# A minibinder against an IS200/IS605 family transposase

## The starting design and how it sits

The target is an IS200/IS605 family transposase from Clostridioides difficile, and the binder is a 78-residue miniprotein. Every structure and binding outcome here comes from computation, not measurement.

Target sequence: CKYHIVFCPKYRKPVLVGEVEKMLKEILPYKADELGAEIIEMETDKEHVHLLISCDPQYGIHKVVKGLKGFSSRVLRENLPHLKTSMPSMWTNSYYVGTVGSR

Starting binder: QENEIITVRLVKLEGDDDEGETEKEKEIDKFWEENFLKYLEEQLGSSSSIKGTVPVAYKIFKKLFKEFDKIVKKKFNQ

In silico complex, binder last:
Amino acid sequence: CKYHIVFCPKYRKPVLVGEVEKMLKEILPYKADELGAEIIEMETDKEHVHLLISCDPQYGIHKVVKGLKGFSSRVLRENLPHLKTSMPSMWTNSYYVGTVGSR
Amino acid sequence: QENEIITVRLVKLEGDDDEGETEKEKEIDKFWEENFLKYLEEQLGSSSSIKGTVPVAYKIFKKLFKEFDKIVKKKFNQ
């Protein structure tokens, strides 16, 4: 199945620019592949991450999103200290999912 | 002529506890939950469904999401 996924920085801060954006765009495809998922489309808009994800049939989109957010939070905050000082965590505790496909 | 159907929902991550969400964040999320699907129906004419191929549906979904986010920001002074 394919999913439209959106998640946002804590407080919806427009931090997805510059080095943060560059590193995030490297991290997410790497981790998705490790989780057995494919990111078909990816766009950041300063304060949103929009993904079109194809999921391994038996893995489940919730586990994929949890993995992507968790890993990216750790790597970004370890490598870009201003993310630690300006926010208590990288992402909000939630995400939006739209299911796509006729199945 | 393929039609893509999008069902949108907000999902909370298990094990993420605590005080990370403020009352303002909860109010914003609640506003999204109550109103975003209604907004989609208004823009798309009937149900929260988008016609076209997967890439076209994704593009339209992104546009509508961004437009609704602007409405939310104005409402909550963000």
């Amino acid at each position: 199945c394919k999913y439209h996924i959106v998640f946002c920085p804590k407080y919806r801060k427009p931090v997805l620019v510059g080095e943060v954006e560059k590193m995030l765009k490297e991290i997410l495809p790497y981790k998705a592949d490790e989780l057995g998922a494919e990111i078909i489309e990816m766009e950041t808009d300063k304060e949103h991450v929009h993904l079109l994800i194809s999921c391994d049939p038996q893995y489940g989109i919730h586990k994929v999103v949890k993995g992507l957010k968790g890993f990216s939070s750790r790597v970004l905050r370890e490598n870009l200290p201003h993310l630690k000082t300006s926010m208590p965590s990288m992402w909000t505790n939630s995400y939006y999912v739209g299911t796509v496909g006729s199945r | 002529q393929e039609n893509e159907i999008i069902t949108v929902r907000l999902v909370k991550l298990e094990g993420d506890d605590d005080e990370g969400e403020t009352e303002k964040e909860k109010e914003i999320d609640k506003f999204w939950e109550e109103n975003f699907l209604k907004y989609l129906e208004e823009q798309l004419g009937s149900s929260s469904s988008i016609k076209g191929t997967v890439p076209v549906a994704y593009k339209i979904f992104k546009k509508l999401f961004k437009e609704f986010d602007k409405i939310v920001k104005k409402k909550f002074n963000q």

The binder pairs backbone to backbone with the target segment from N93 to T99, using T7, R9, V11 and L13. On its first helix, E25 and D29 form salt bridges with K10 and R12 in a basic target loop. Its second helix lays V54, Y58, F61 and F65 across the target's sheet, while binder K62, K66 and K73 meet an acidic patch formed by target E43, D45 and E47.

## The sheet face and its surroundings

The first variant carries S49K, and its predicted binding is on par with that of the running best, here the starting design. Neither serine nor lysine at this binder loop position keeps a contact with the target. The edit is not retained.

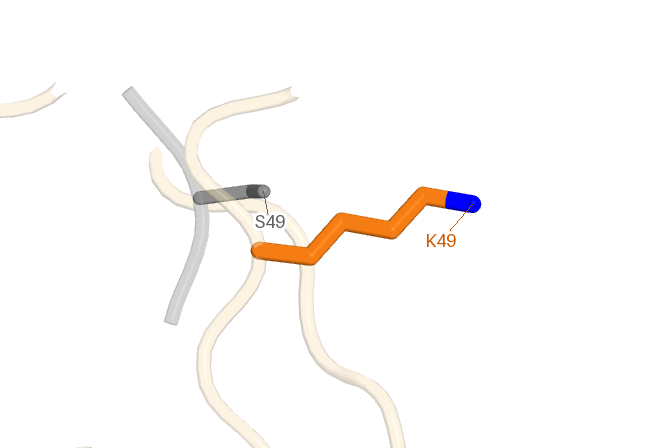
S49K is shown with the old side chain in gray and the new one in orange, with no target residue (blue in the close-ups) near enough to draw. Dashes in these pictures mark polar contacts in a single prediction; a bond that most other predictions lack is treated as absent in the text.

Consider A57M, which tends to leave predicted binding alone. On the second helix, alanine only grazes target H4, whereas the longer methionine reaches target V100. This nonpolar contact brings no evident benefit, and the starting design stays.

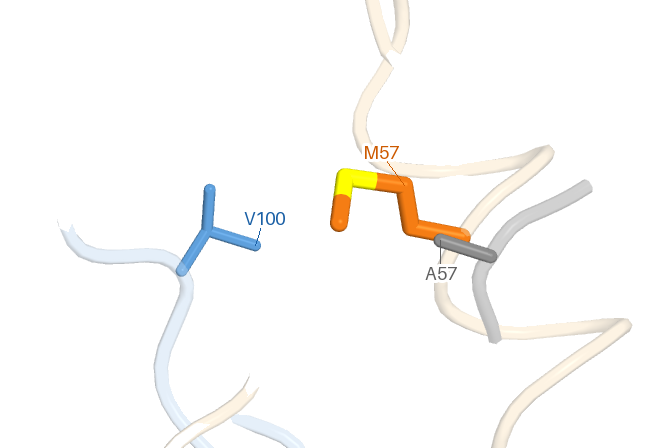
A57M is shown beside target V100.

If the binder takes on L10F, L37E, Y58F and D69S, its engagement with the target is expected to be preserved. Binder F10 lies against target S94 and Y96 as leucine did, and position 37 stays off the interface. Binder F58 keeps the ring contacts but lacks the hydroxyl to hydrogen-bond with the backbone of target H50. Binder S69 removes a negative charge near target E47 and still bonds to target H48. Small gains and losses may cancel, and none of the edits is kept.

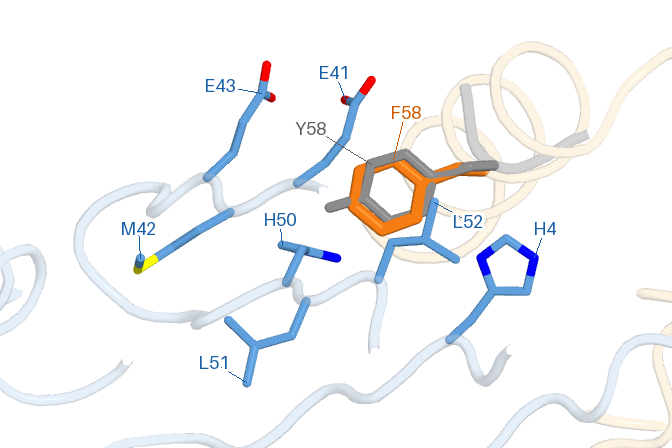
Y58F is shown among target H4, E41, H50, L51 and L52.

The next variant combines T7S, D29E, A57M and Y58S, and its predicted binding is stronger than that of the running best. The small S58 gives up tyrosine's broad contacts, instead touching target E43 and hydrogen-bonding to H48. Binder M57 now rests against target H4 and H50, both formerly contacted by the ring. Because A57M alone was neutral, methionine may need the room that tyrosine vacates, although no edit can be credited individually.

Binder E29 keeps the salt bridge to target R12, and S7 loses the backbone bond to target T99. Elsewhere, binder loop residues D18 and E21 gain salt bridges to target K10. All four edits are carried forward.

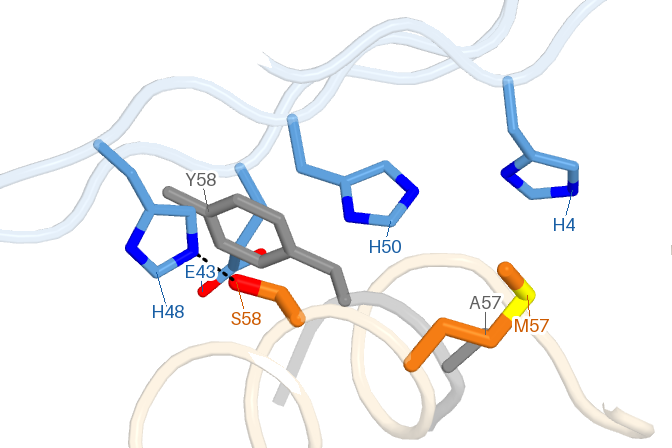
Y58S and A57M are shown with target H4, E43, H48 and H50, with the old binder laid onto the new pose.

Consider I5A, D18L, M57A and F65W, which together tend to worsen predicted binding. Binder L18 cannot keep aspartate's salt bridge to target K10 or its hydrogen bond to S89, and binder A57 is too short to fill the space at target H4 and H50. Either loss could explain the result. Binder W65 touches the same residues as phenylalanine did, and A5 gains a backbone bond to target G101. The set is dropped.

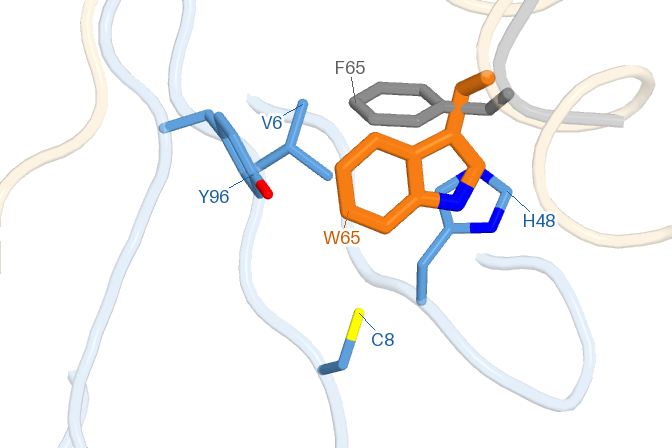
F65W is shown with target V6, C8, H48 and Y96, with the old binder laid onto the new pose.

## The basic loop and the rim of the sheet

If the binder takes on E29S, its engagement is predicted to be impaired. Glutamate on the first helix pairs with target R12, whereas the short, neutral serine holds no lasting contact. As the only edit, it suggests that this salt bridge matters, and E29 stays.

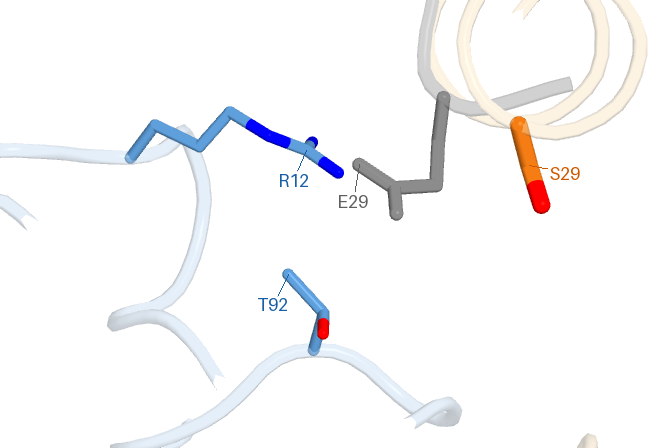
E29S is shown with target R12 and T92.

For the variant with I5W and V54K, computed binding is weaker than that of the running best. Binder K54 gains a salt bridge to target E41 but gives up valine's contacts with target H50 and L52. On the first strand, W5 leans on target H4, where isoleucine only brushed target T99. An exposed ion pair may be a poor exchange for nonpolar packing, though the bulky tryptophan could also be responsible. Neither edit is kept.

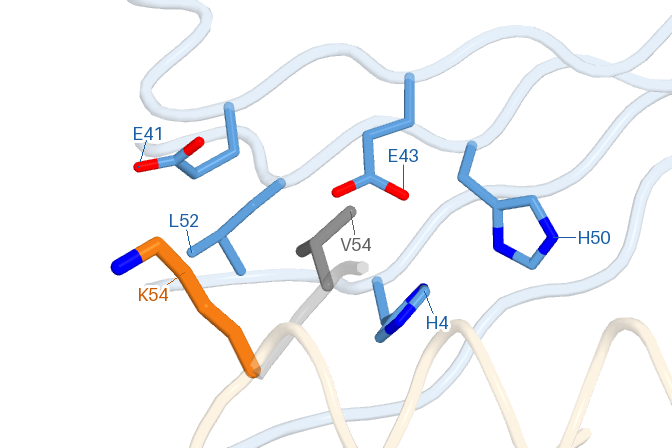
V54K is shown with target H4, E41, E43, H50 and L52.

Consider E29K, which tends to worsen modelled binding. The salt bridge to target R12 disappears, and lysine, which shares arginine's charge, finds no stable partner. Since serine is also unfavorable, loss of the acid may be explanation enough without repulsion. The running best is unchanged.

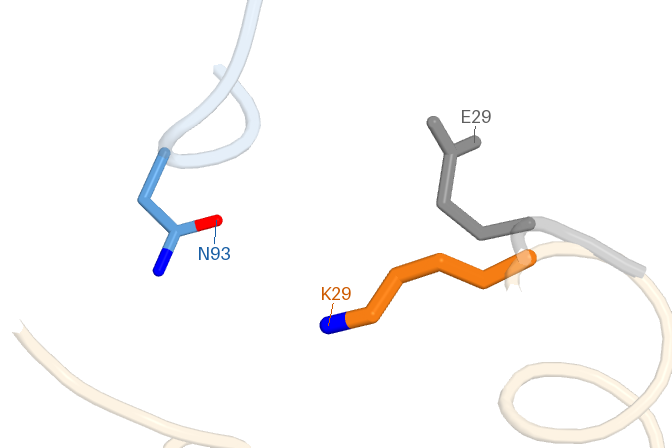
E29K is shown with target N93, with the old binder laid onto the new pose.

With E4I, E21Y, E29Q and P55Y, engagement is expected to be impaired. Binder Y21 lies against target K10 and Y11 in place of a salt bridge, and Q29, similar to glutamate in size but uncharged, only skims target R12. Binder I4 trades a backbone bond to target G101 for contact with V100, and binder Y55 settles against target E41. The added packing apparently fails to replace the lost polar interactions, and the edits are discarded.

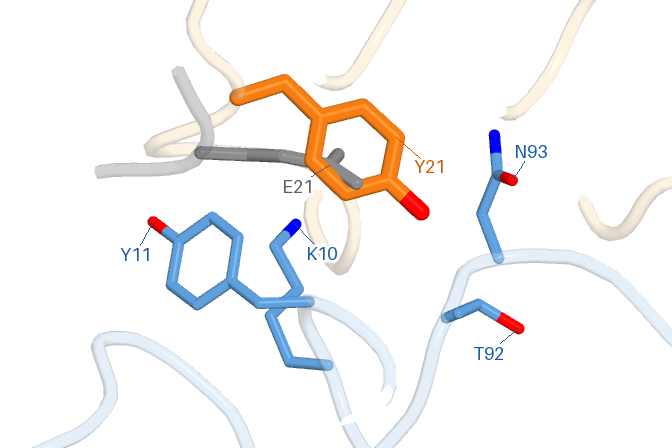
E21Y is shown with target K10, Y11, T92 and N93, with the old binder laid onto the new pose.

## The paired strands and the acidic patch

The E33D variant is assessed next, and its predicted binding is stronger than that of the running best. Glutamate at this first-helix position has no persistent target contact, and the shorter aspartate only just reaches target S94. The contacts do not explain the gain. E33D is carried forward.

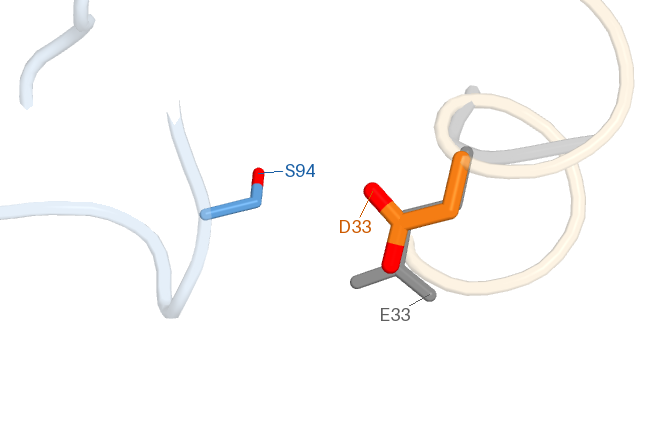
E33D is shown beside target S94.

Consider N3A, I5E, S7V and E25D, which together tend to leave predicted binding alone. Binder A3 and E5 lose contact with target H4, and binder D25 still touches target Y11 but no longer hydrogen-bonds to it. Backbone bonds to target G101 and T99 pass from binder positions 4 and 6 to positions 5 and 7. The strand seems to shift into a comparable pairing, and the edits are not kept.

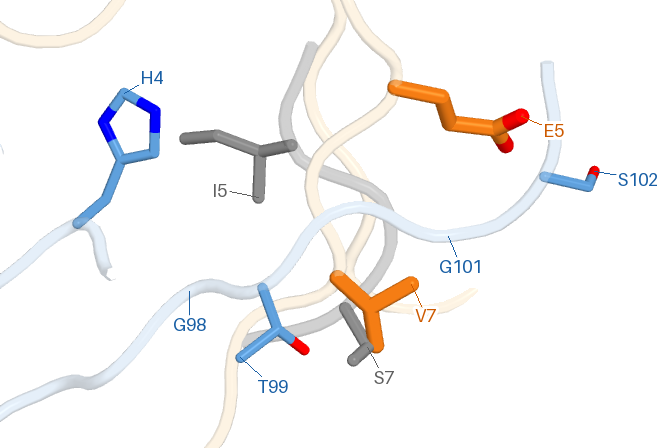
I5E and S7V are shown with target H4, G98, T99, G101 and S102.

If the binder takes on E4D, I6F, E21T and K62E, its engagement is predicted to be severely impaired. Binder K62 forms salt bridges with target D45 and E47, and glutamate replaces these with a like charge beside D45. Binder D4 and F6 lose the backbone bonds to target G101 and T99, and binder T21 loses the bridge to target K10. The charge reversal is a plausible cause, but several regions suffer at once. All four edits are dropped.

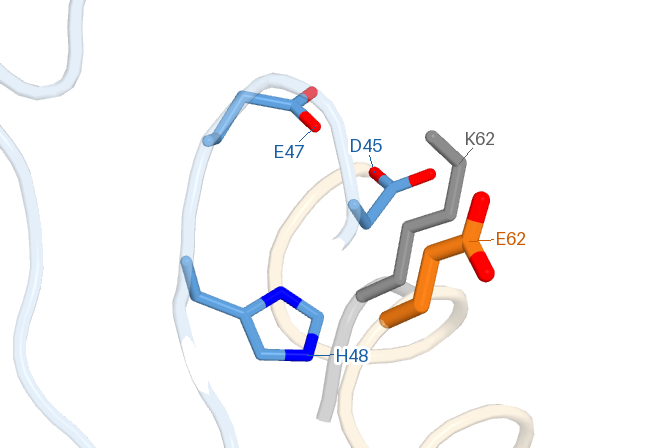
K62E is shown with target D45, E47 and H48.

For the variant with R9K, L10H, D16E and E19Y, modelled binding is weaker than that of the running best. On the second strand, K9 keeps the backbone bond to target V97 but loses arginine's packing there. Binder H10 retains contact with target S94 and Y96 and adds a hydrogen bond to S94, yet may suit this site less well than nonpolar leucine. Binder loop positions 16 and 19 remain marginal contacts. The set is not retained.

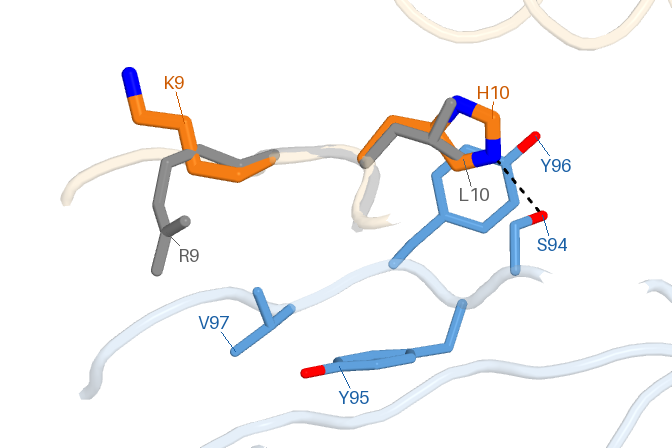
L10H and R9K are shown along target S94, Y95, Y96 and V97.

Consider I5L and E27K, which together tend to improve predicted binding. Binder L5 sits against target H4 and G98 just as isoleucine did, and position 27 on the first helix has no lasting target contact in either form. The contacts offer no clear reason for the gain, and neither edit is isolated. Both are carried forward.

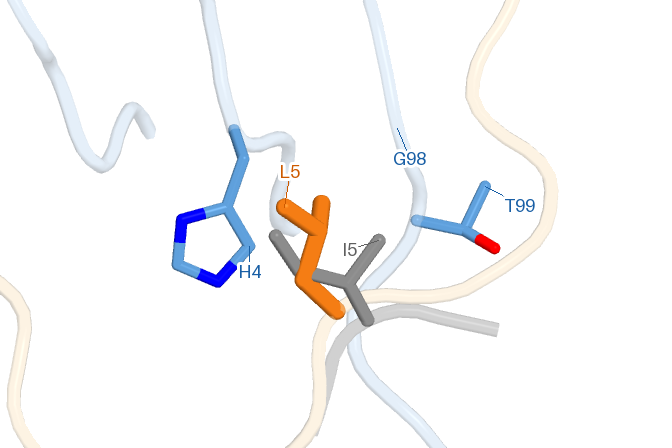
I5L is shown with target H4, G98 and T99.

With L5I, L13E, S58L and I60K, engagement is expected to be greatly impaired. Binder E13 gains a salt bridge to target K69 but loses leucine's packing against K66 and K69, and places a charge beside target Y95. Binder L58 gives up the hydrogen bonds to target H48 and contacts target H4 and E41 instead. Binder I5 loses contact with target G98, while position 60 stays off the interface. The polarity changes at 13 and 58 are plausible causes, and the edits are discarded.

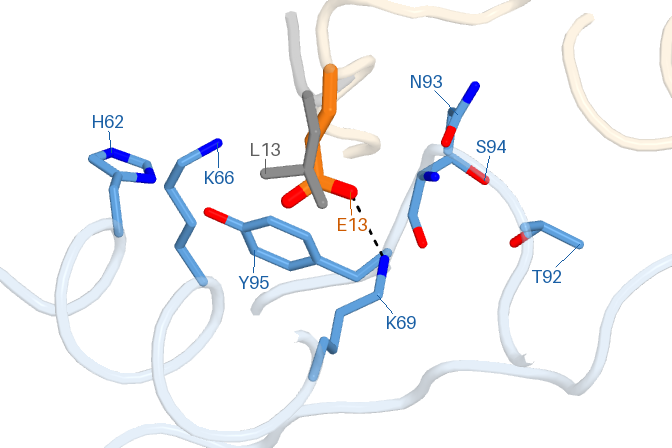
L13E is shown with target H62, K66, K69, N93 and Y95.

The variant with E4R, D33E, L37I and K62E has predicted binding far weaker than that of the running best. Binder R4 keeps the backbone bond to target G101, I37 keeps the contact with target Y96, and D33E undoes an earlier gain. Binder E62 again forfeits the salt bridges to target D45 and E47. Both variants containing K62E fall sharply, which implicates it without isolating it. None of these edits is kept.

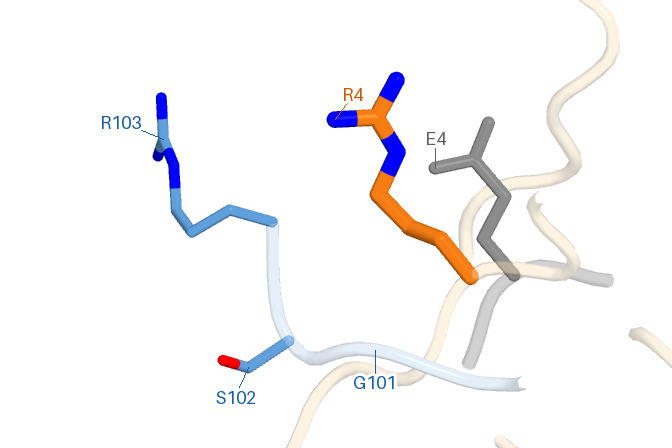
E4R is shown with target G101, S102 and R103.

## The whole interface

The best design overall carries I5L, T7S, E27K, D29E, E33D, A57M and Y58S. Its predicted binding is far stronger than that of the starting design, and its interface is modelled with confidence.

Final binder: QENELISVRLVKLEGDDDEGETEKEKKIEKFWDENFLKYLEEQLGSSSSIKGTVPVMSKIFKKLFKEFDKIVKKKFNQ

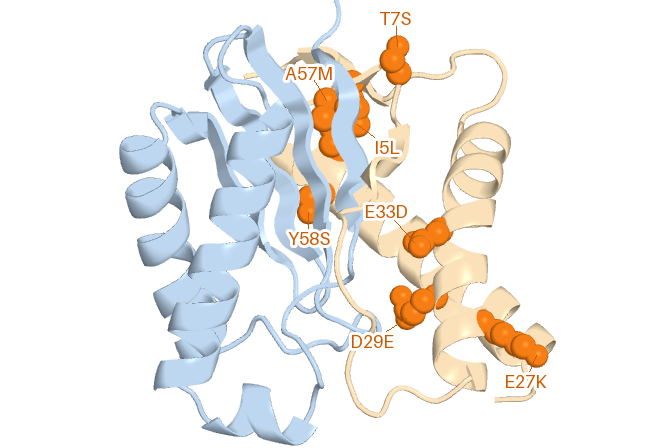
The final complex is shown with the target in pale blue, the binder in pale orange and the side chains that differ from the start as orange spheres.

The predictions favor a binder that pairs its backbone with target N93 to G101 through positions 4, 6, 9, 11 and 13, with nonpolar side chains at 5, 6, 10 and 13. Over the target's sheet, the favored design places hydrophobic V54, M57, F61 and F65, with a small hydrogen-bonding residue at 58 facing target H48. Binder D33, and L5 together with K27, are also favored for reasons the contacts leave open.

The predictions also favor complementary charge: acids at binder 18 and 21 for target K10, an acid at 29 for target R12, and a base at 62 for target D45 and E47. Of these, position 29 has the most direct support, from single edits. The changes to avoid are removing that acid and, on the evidence of combined edits, placing an acid at 62, removing the acids at 18 or 21, or trading nonpolar packing at 13 or 54 for a new salt bridge.